# Shaping a minibinder for Gordonia lipoprotein LppV

The target is lipoprotein LppV from Gordonia: MSALLVVGVLVSGCSTVNQATFGPTEEVSAERIAELNGQLRELPSLEATLEEYRAMRASLAEHIEAIAPGVRFHSTMDPKDHYPDHRRSCSGEWLNTEGLSVDLAMWVSDVPIGEEAWPKAVAIVRTAARDRGIVHESAVKSVPGDREVRFSNSRNATIDLSSLKAAVLSVRTPCRLPEGPAVPTPPASQPRSPVTGES

The starting binder: DDDDDDDDSDWRRLYARRYMLDFFSDELGFEDPDSSEYQEIVELLDKGDFDGLLPVFEKVAKDGDLDEDEYRRRFEAVMQKAIELLQQ

Predicted starting complex, target first:
Amino acid sequence: MSALLVVGVLVSGCSTVNQATFGPTEEVSAERIAELNGQLRELPSLEATLEEYRAMRASLAEHIEAIAPGVRFHSTMDPKDHYPDHRRSCSGEWLNTEGLSVDLAMWVSDVPIGEEAWPKAVAIVRTAARDRGIVHESAVKSVPGDREVRFSNSRNATIDLSSLKAAVLSVRTPCRLPEGPAVPTPPASQPRSPVTGES
Amino acid sequence: DDDDDDDDSDWRRLYARRYMLDFFSDELGFEDPDSSEYQEIVELLDKGDFDGLLPVFEKVAKDGDLDEDEYRRRFEAVMQKAIELLQQ
């Protein structure tokens, strides 16, 4: 007989420790999930939100390009590197709701955001984030030549800007209810003007 | 001490870093950038030291009293994808 059996009995507190959670959903009751789904019904749809966040990403890229020498965001074109928009389950307390979130396709710049431009780029992102209630700001990396800032909220929305030898702009929608079938029609107002990217 | 990184694909490093940090925040609820564990994760990712991430995951999961077997499977899947990104 090993001491592990005794330790296992002592850890019978596993049955009494239902969940000290960092955010898992095991403790979210069916009643709470129904309440959360009700809250989602009062918010814009996933499709409407996705259109808004695509426009925001385009606006962020345009404004950053205007103040950061040589920076030009584009999607990856290599099929191995291509990460299209990806629907995902919501996270945290929203995990088991009917909501979904979208990780938008990552935009990259082959030229990094220079140190003089970095605080201006962050201010541009902060303004867009604040306007959408995305107010948790984290300095993921804050070293000269290696910068990353993340804005997030409790509804899973994220805007992330990073710069090393390249720059990356990453956007995730908040948790929202899809309007219809899992394969929505593309939004009509997608095109980004080449003129705004040339200056 | 980043003396050996001449790889032109550092956007993949930035993406992998975000992808792994998203796991810790989204799945584990761990997103305090001022914590030593958060900064250790960032440093390990910058070095490409994925073996070193396992003890950090174990500590975070233990401190959160999580179902380690379930979350380990998820952690390993995310880590495998991050490694694949960096090896392209």

All structures and changes in binding described here are computational predictions, not experimental observations.

## D4→V, D7→P, D10→S and D32→N

What happens when the binder gives up four aspartates? The modelled interface improves, and this mutant becomes the reference. Early in helix 1, D10 only rested against target K165, whereas S10 fits against L164, K165 and A166 and hydrogen-bonds to the backbone of the latter two. Nearby, binder V4 and P7 gain target L164 and D110, respectively, while loop residue N32 meets target Q19. A small hydroxyl plausibly suits the exposed backbone, though the credit is shared.

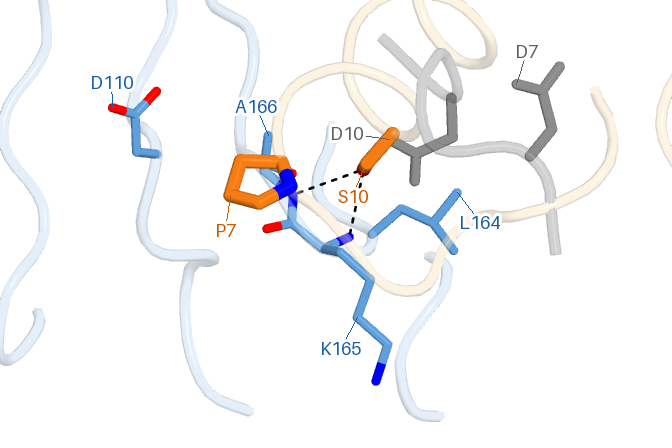
D10→S and D7→P by target D110, L164, K165 and A166, with old side chains gray, new ones orange and target residues blue. Throughout, dashed lines are the polar contacts of just the one model drawn; only those that persist from model to model count as bonds in the text.

## R17→M and R73→Y

Can two arginines be spared? This mutant ranks far lower, with no reliable placement on the target. In helix 1, R17 formed salt bridges with target D146 and E148, while R73 in helix 4 had no lasting partner. Losing those bridges is the likelier cause.

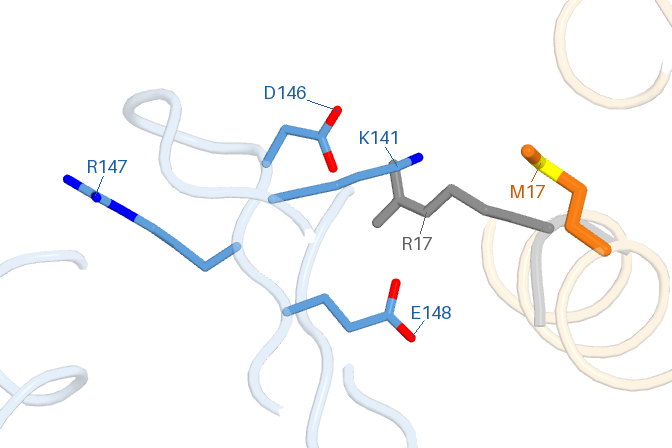
R17→M beside target K141, D146 and E148.

## P7→L, L14→T, D67→L and R74→Q

How does this quartet fare? It is expected to be a much weaker binder. L14, on helix 1, lay against target S162, S163, L164 and V168. Threonine hydrogen-bonds to S162 but keeps only the packing on V168, so lost nonpolar coverage probably matters. Binder L7 actually adds contacts, and positions 67 and 74 stay outside the interface.

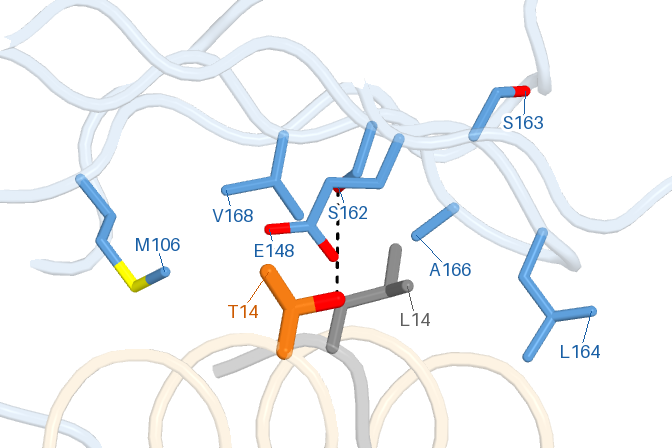
L14→T among target S162, S163, L164 and V168.

## D6→Y and P33→L

What about larger side chains in two loops? The modelled interface deteriorates. Position 6 only grazes the target before and after, while L33 loses proline's fit against target S138. The binder shifts, and its V4 and P7 lose their partners too, which may explain the decline.

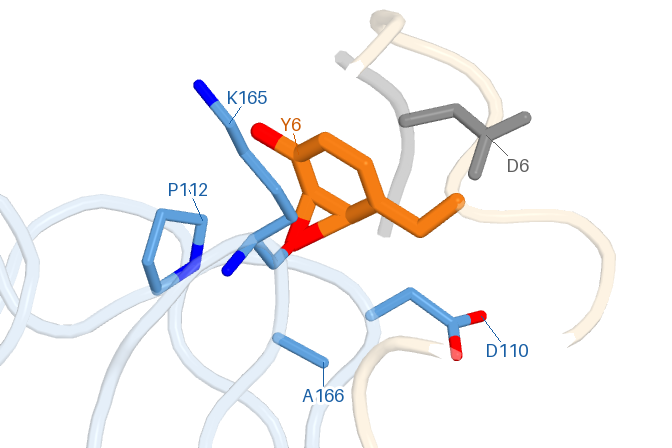
D6→Y near target D110 and K165.

## P7→A, R13→M, R18→E and D22→E

Suppose helix 1 becomes more acidic: what follows? The mutant ranks lower. Binder R18 lay against target D160 and S170; E18 pairs with target R150 but approaches the negative E148. Binder E22 swaps bridges to target R150 and R172 for R88 and R192, and nears the acidic D103. Repulsion may offset the new pairings, although positions 7 and 13 also change.

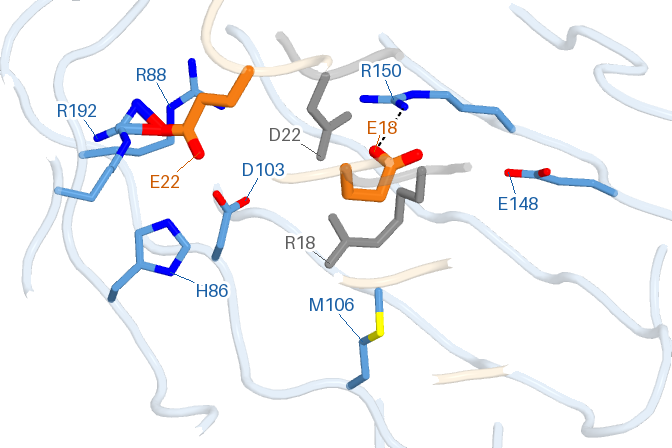
R18→E and D22→E with target R88, D103, E148, R150 and R192.

## D22→F and E31→Q

Can a ring and an amide stand in for two acids? A weaker binder is predicted. F22 still lies against target R150 and R172, and adds T158, but cannot form aspartate's salt bridges. Loop position 31 stays unengaged, suggesting that packing is a poor substitute for charge at 22.

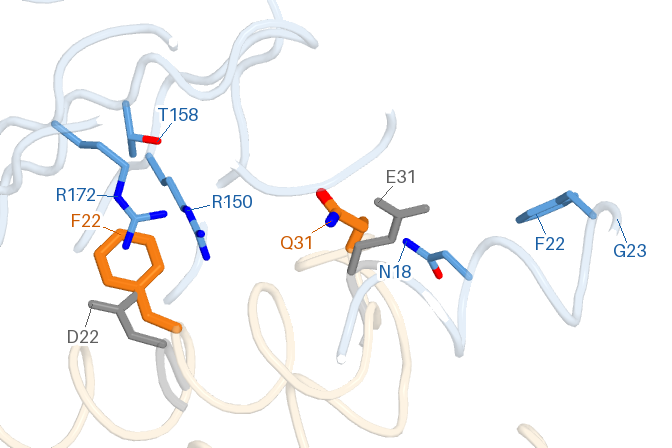
D22→F and E31→Q with target R150, T158 and R172.

## R13→Q, L14→V, E31→D and E70→D

What does shortening four side chains do? The modelled interface deteriorates sharply. Of leucine's target partners, V14 retains only V168, and binder V4 and S10 both lose target L164. The other mutated positions had little or no contact, so suspicion again falls on reduced bulk at 14.

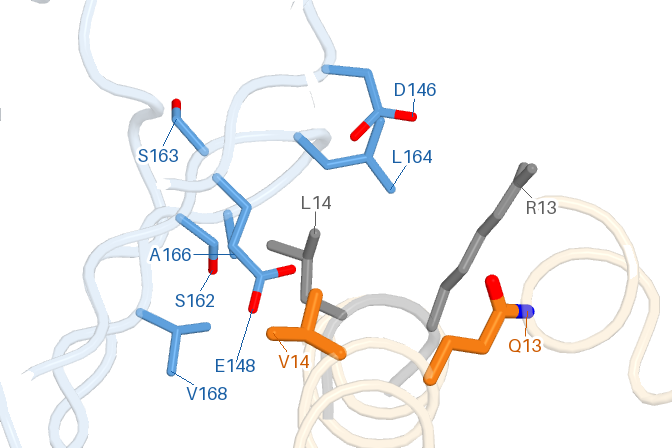
L14→V and R13→Q near target S162, L164 and V168.

## D26→A and E31→Q

Does neutralizing this pair of acids help or hurt? The mutant ranks far lower. D26, on helix 1, bridged target R88 and R172, which alanine merely brushes. Binder E27 picks up R88, apparently without compensating. Q31 makes only glancing contacts, leaving the missing carboxylate at 26 as the likelier cause.

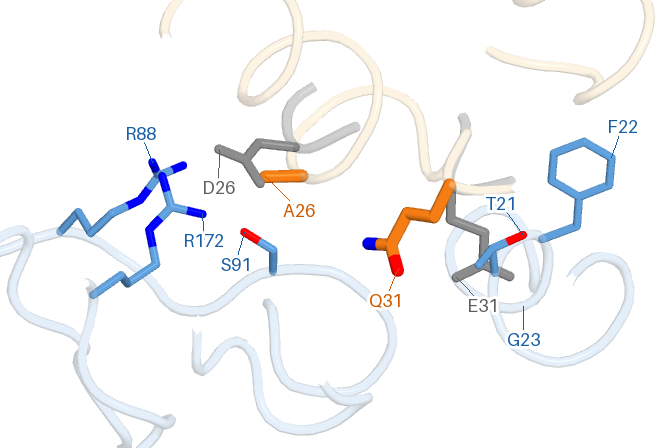
D26→A and E31→Q with target T21, F22, R88, S91 and R172.

## R13→E and R17→K

What if position 13 reverses its charge while 17 stays positive? Predicted binding is much weaker, and no dependable bound arrangement emerges. Lysine may fail to span target D146 and E148 as arginine's broad guanidinium group did. Binder R13 only skimmed target L164, but an acid there could also contribute.

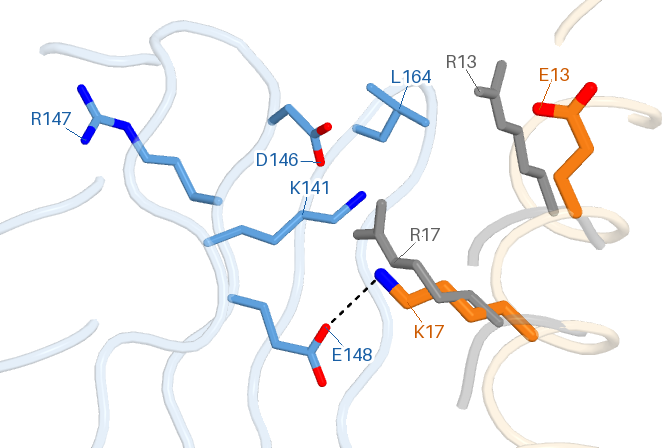
R17→K and R13→E by target D146, E148 and L164.

## P7→K and E27→S

How does helix 1 respond to gaining a lysine and losing an acid? The design ranks lower. Like proline, K7 rests against target D110, forming no salt bridge despite the opposite charges. Binder position 27 has no stable partner either way. The contacts do not clearly explain the loss.

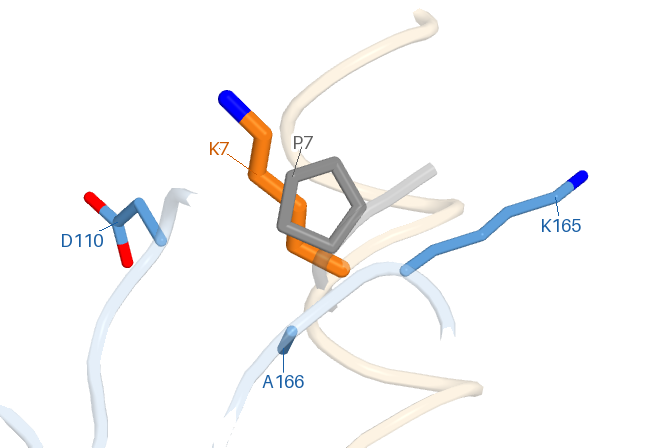
P7→K beside target D110, K165 and A166.

## P33→V, L66→Q, D67→H and E70→T

And three loop mutations, plus one in helix 4? The ranking is essentially unchanged, so the reference stays. V33 has a looser contact with target S138 than proline had, and Q66 gives up target T25, while positions 67 and 70 remain free. Binder Y38 gains target S138 and R150, perhaps balancing the losses.

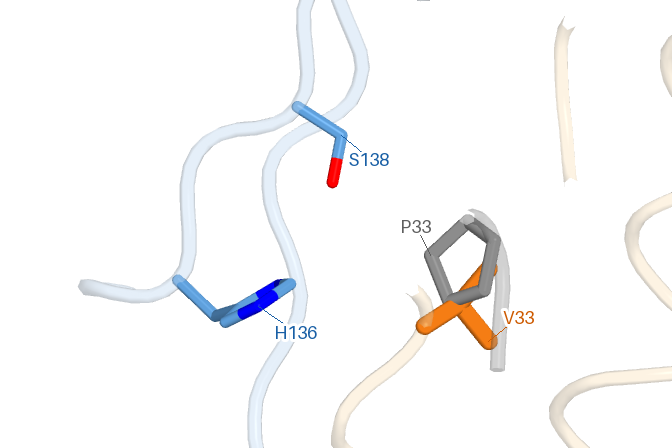
P33→V near target H136 and S138.

## W11→I and R18→K

What comes of trimming two large residues on helix 1? The mutant is expected to be a stronger binder and becomes the reference. W11 lay on target M106 and V108; isoleucine keeps V108 and reaches A166. K18 loses arginine's hydrogen bond to target S170 but gains a salt bridge with D103 and contact with M106, despite the positive R172 nearby. The new charge pair may help, though neither mutation is tested alone.

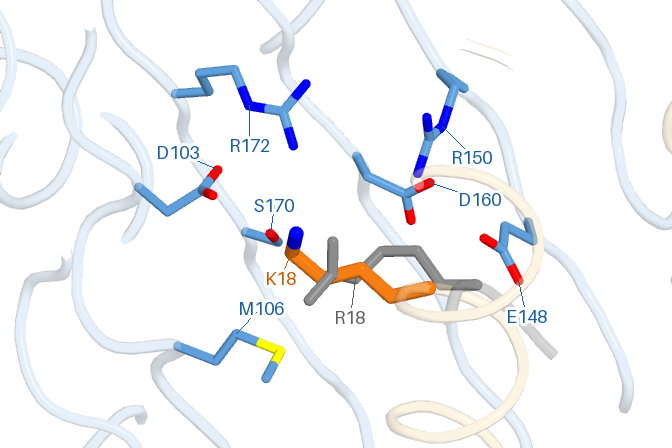
R18→K among target D103, M106, S170 and R172.

## L14→F and P33→K

Is there room for a ring at 14, alongside a lysine at 33? The modelled interface improves, and both mutations carry forward. Leucine contacted target S162, L164 and V168. Phenylalanine releases L164 but adds M106, E148, D160 and S170, spreading across the target's strands. K33 loses a backbone hydrogen bond to target S138 and finds no replacement, so the ring's wider coverage is the probable benefit.

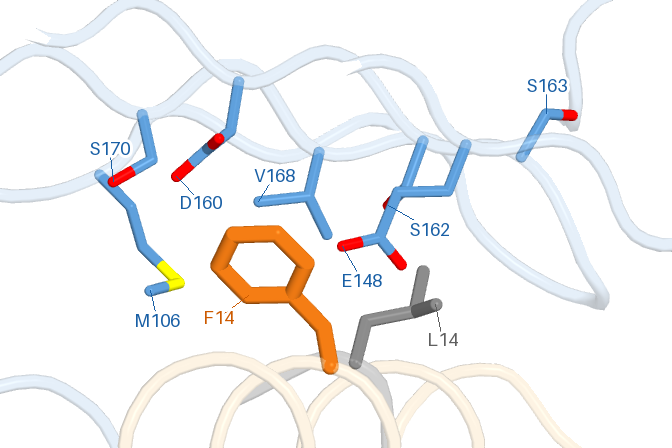
L14→F against target M106, E148, D160, S162, V168 and S170.

## S10→V, F14→V, E31→A and E43→N

What do two valines and two fewer acids bring? This mutant ranks far below the reference. V10 has no hydroxyl to bond with the backbone of target K165 and A166, and V14 reaches only target M106 and V168. Binder R17 also loses its bridge to target D146. Positions 31 and 43 hardly engage the target, which points to the valines.

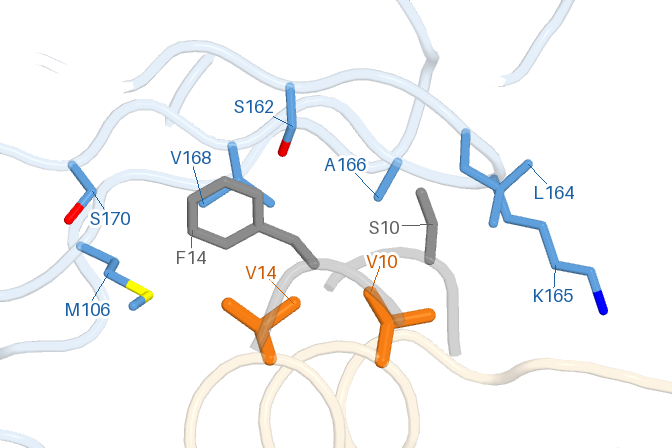
F14→V and S10→V with target M106, K165, A166 and V168.

## D22→E and L28→F

Do two conservative enlargements in helix 1 matter? A much weaker binder is expected. D22 bridged target R150 and R172; the longer glutamate keeps only R172 and again approaches the acidic D103. Reach seems to matter as well as charge. However, binder F28, which now grazes target P24, might also disturb the binder's own packing.

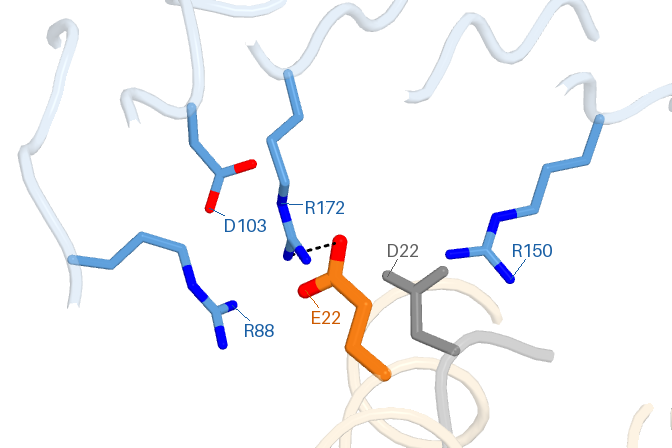
D22→E among target R88, D103, R150 and R172.

## What LppV wants from a binder

The best design carries D4→V, D7→P, D10→S, W11→I, L14→F, R18→K, D32→N and P33→K. It ranks far higher than the start, and its interface is predicted with confidence.

Its sequence: DDDVDDPDSSIRRFYARKYMLDFFSDELGFENKDSSEYQEIVELLDKGDFDGLLPVFEKVAKDGDLDEDEYRRRFEAVMQKAIELLQQ

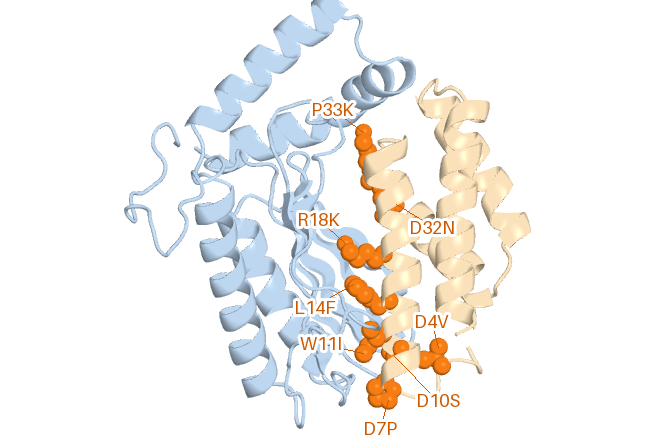
The final complex, with the target pale blue, the binder pale orange and side chains that differ from the start as orange spheres.

The predictions favor an interface carried by binder helix 1, although each preference is inferred from mutations made in groups. Near its start, they favor V4 and P7 for packing, a small hydroxyl at 10 for the backbone of target K165 and A166, isoleucine at 11, and a broad aromatic at 14 across the target's strands.

Further along, they favor precisely placed charges: arginine at 17 for target D146 and E148, lysine at 18 for target D103, and aspartates at 22 and 26 for target R150, R172 and R88. Binder N32, S35, Y38, Q39, V42 and D46 add support along the target strand from H136 to K141.

The predictions disfavor small branched residues at 14, losing the hydroxyl at 10, replacing R17, an acid at 18, neutralizing 22 or 26, and lengthening the acid at 22.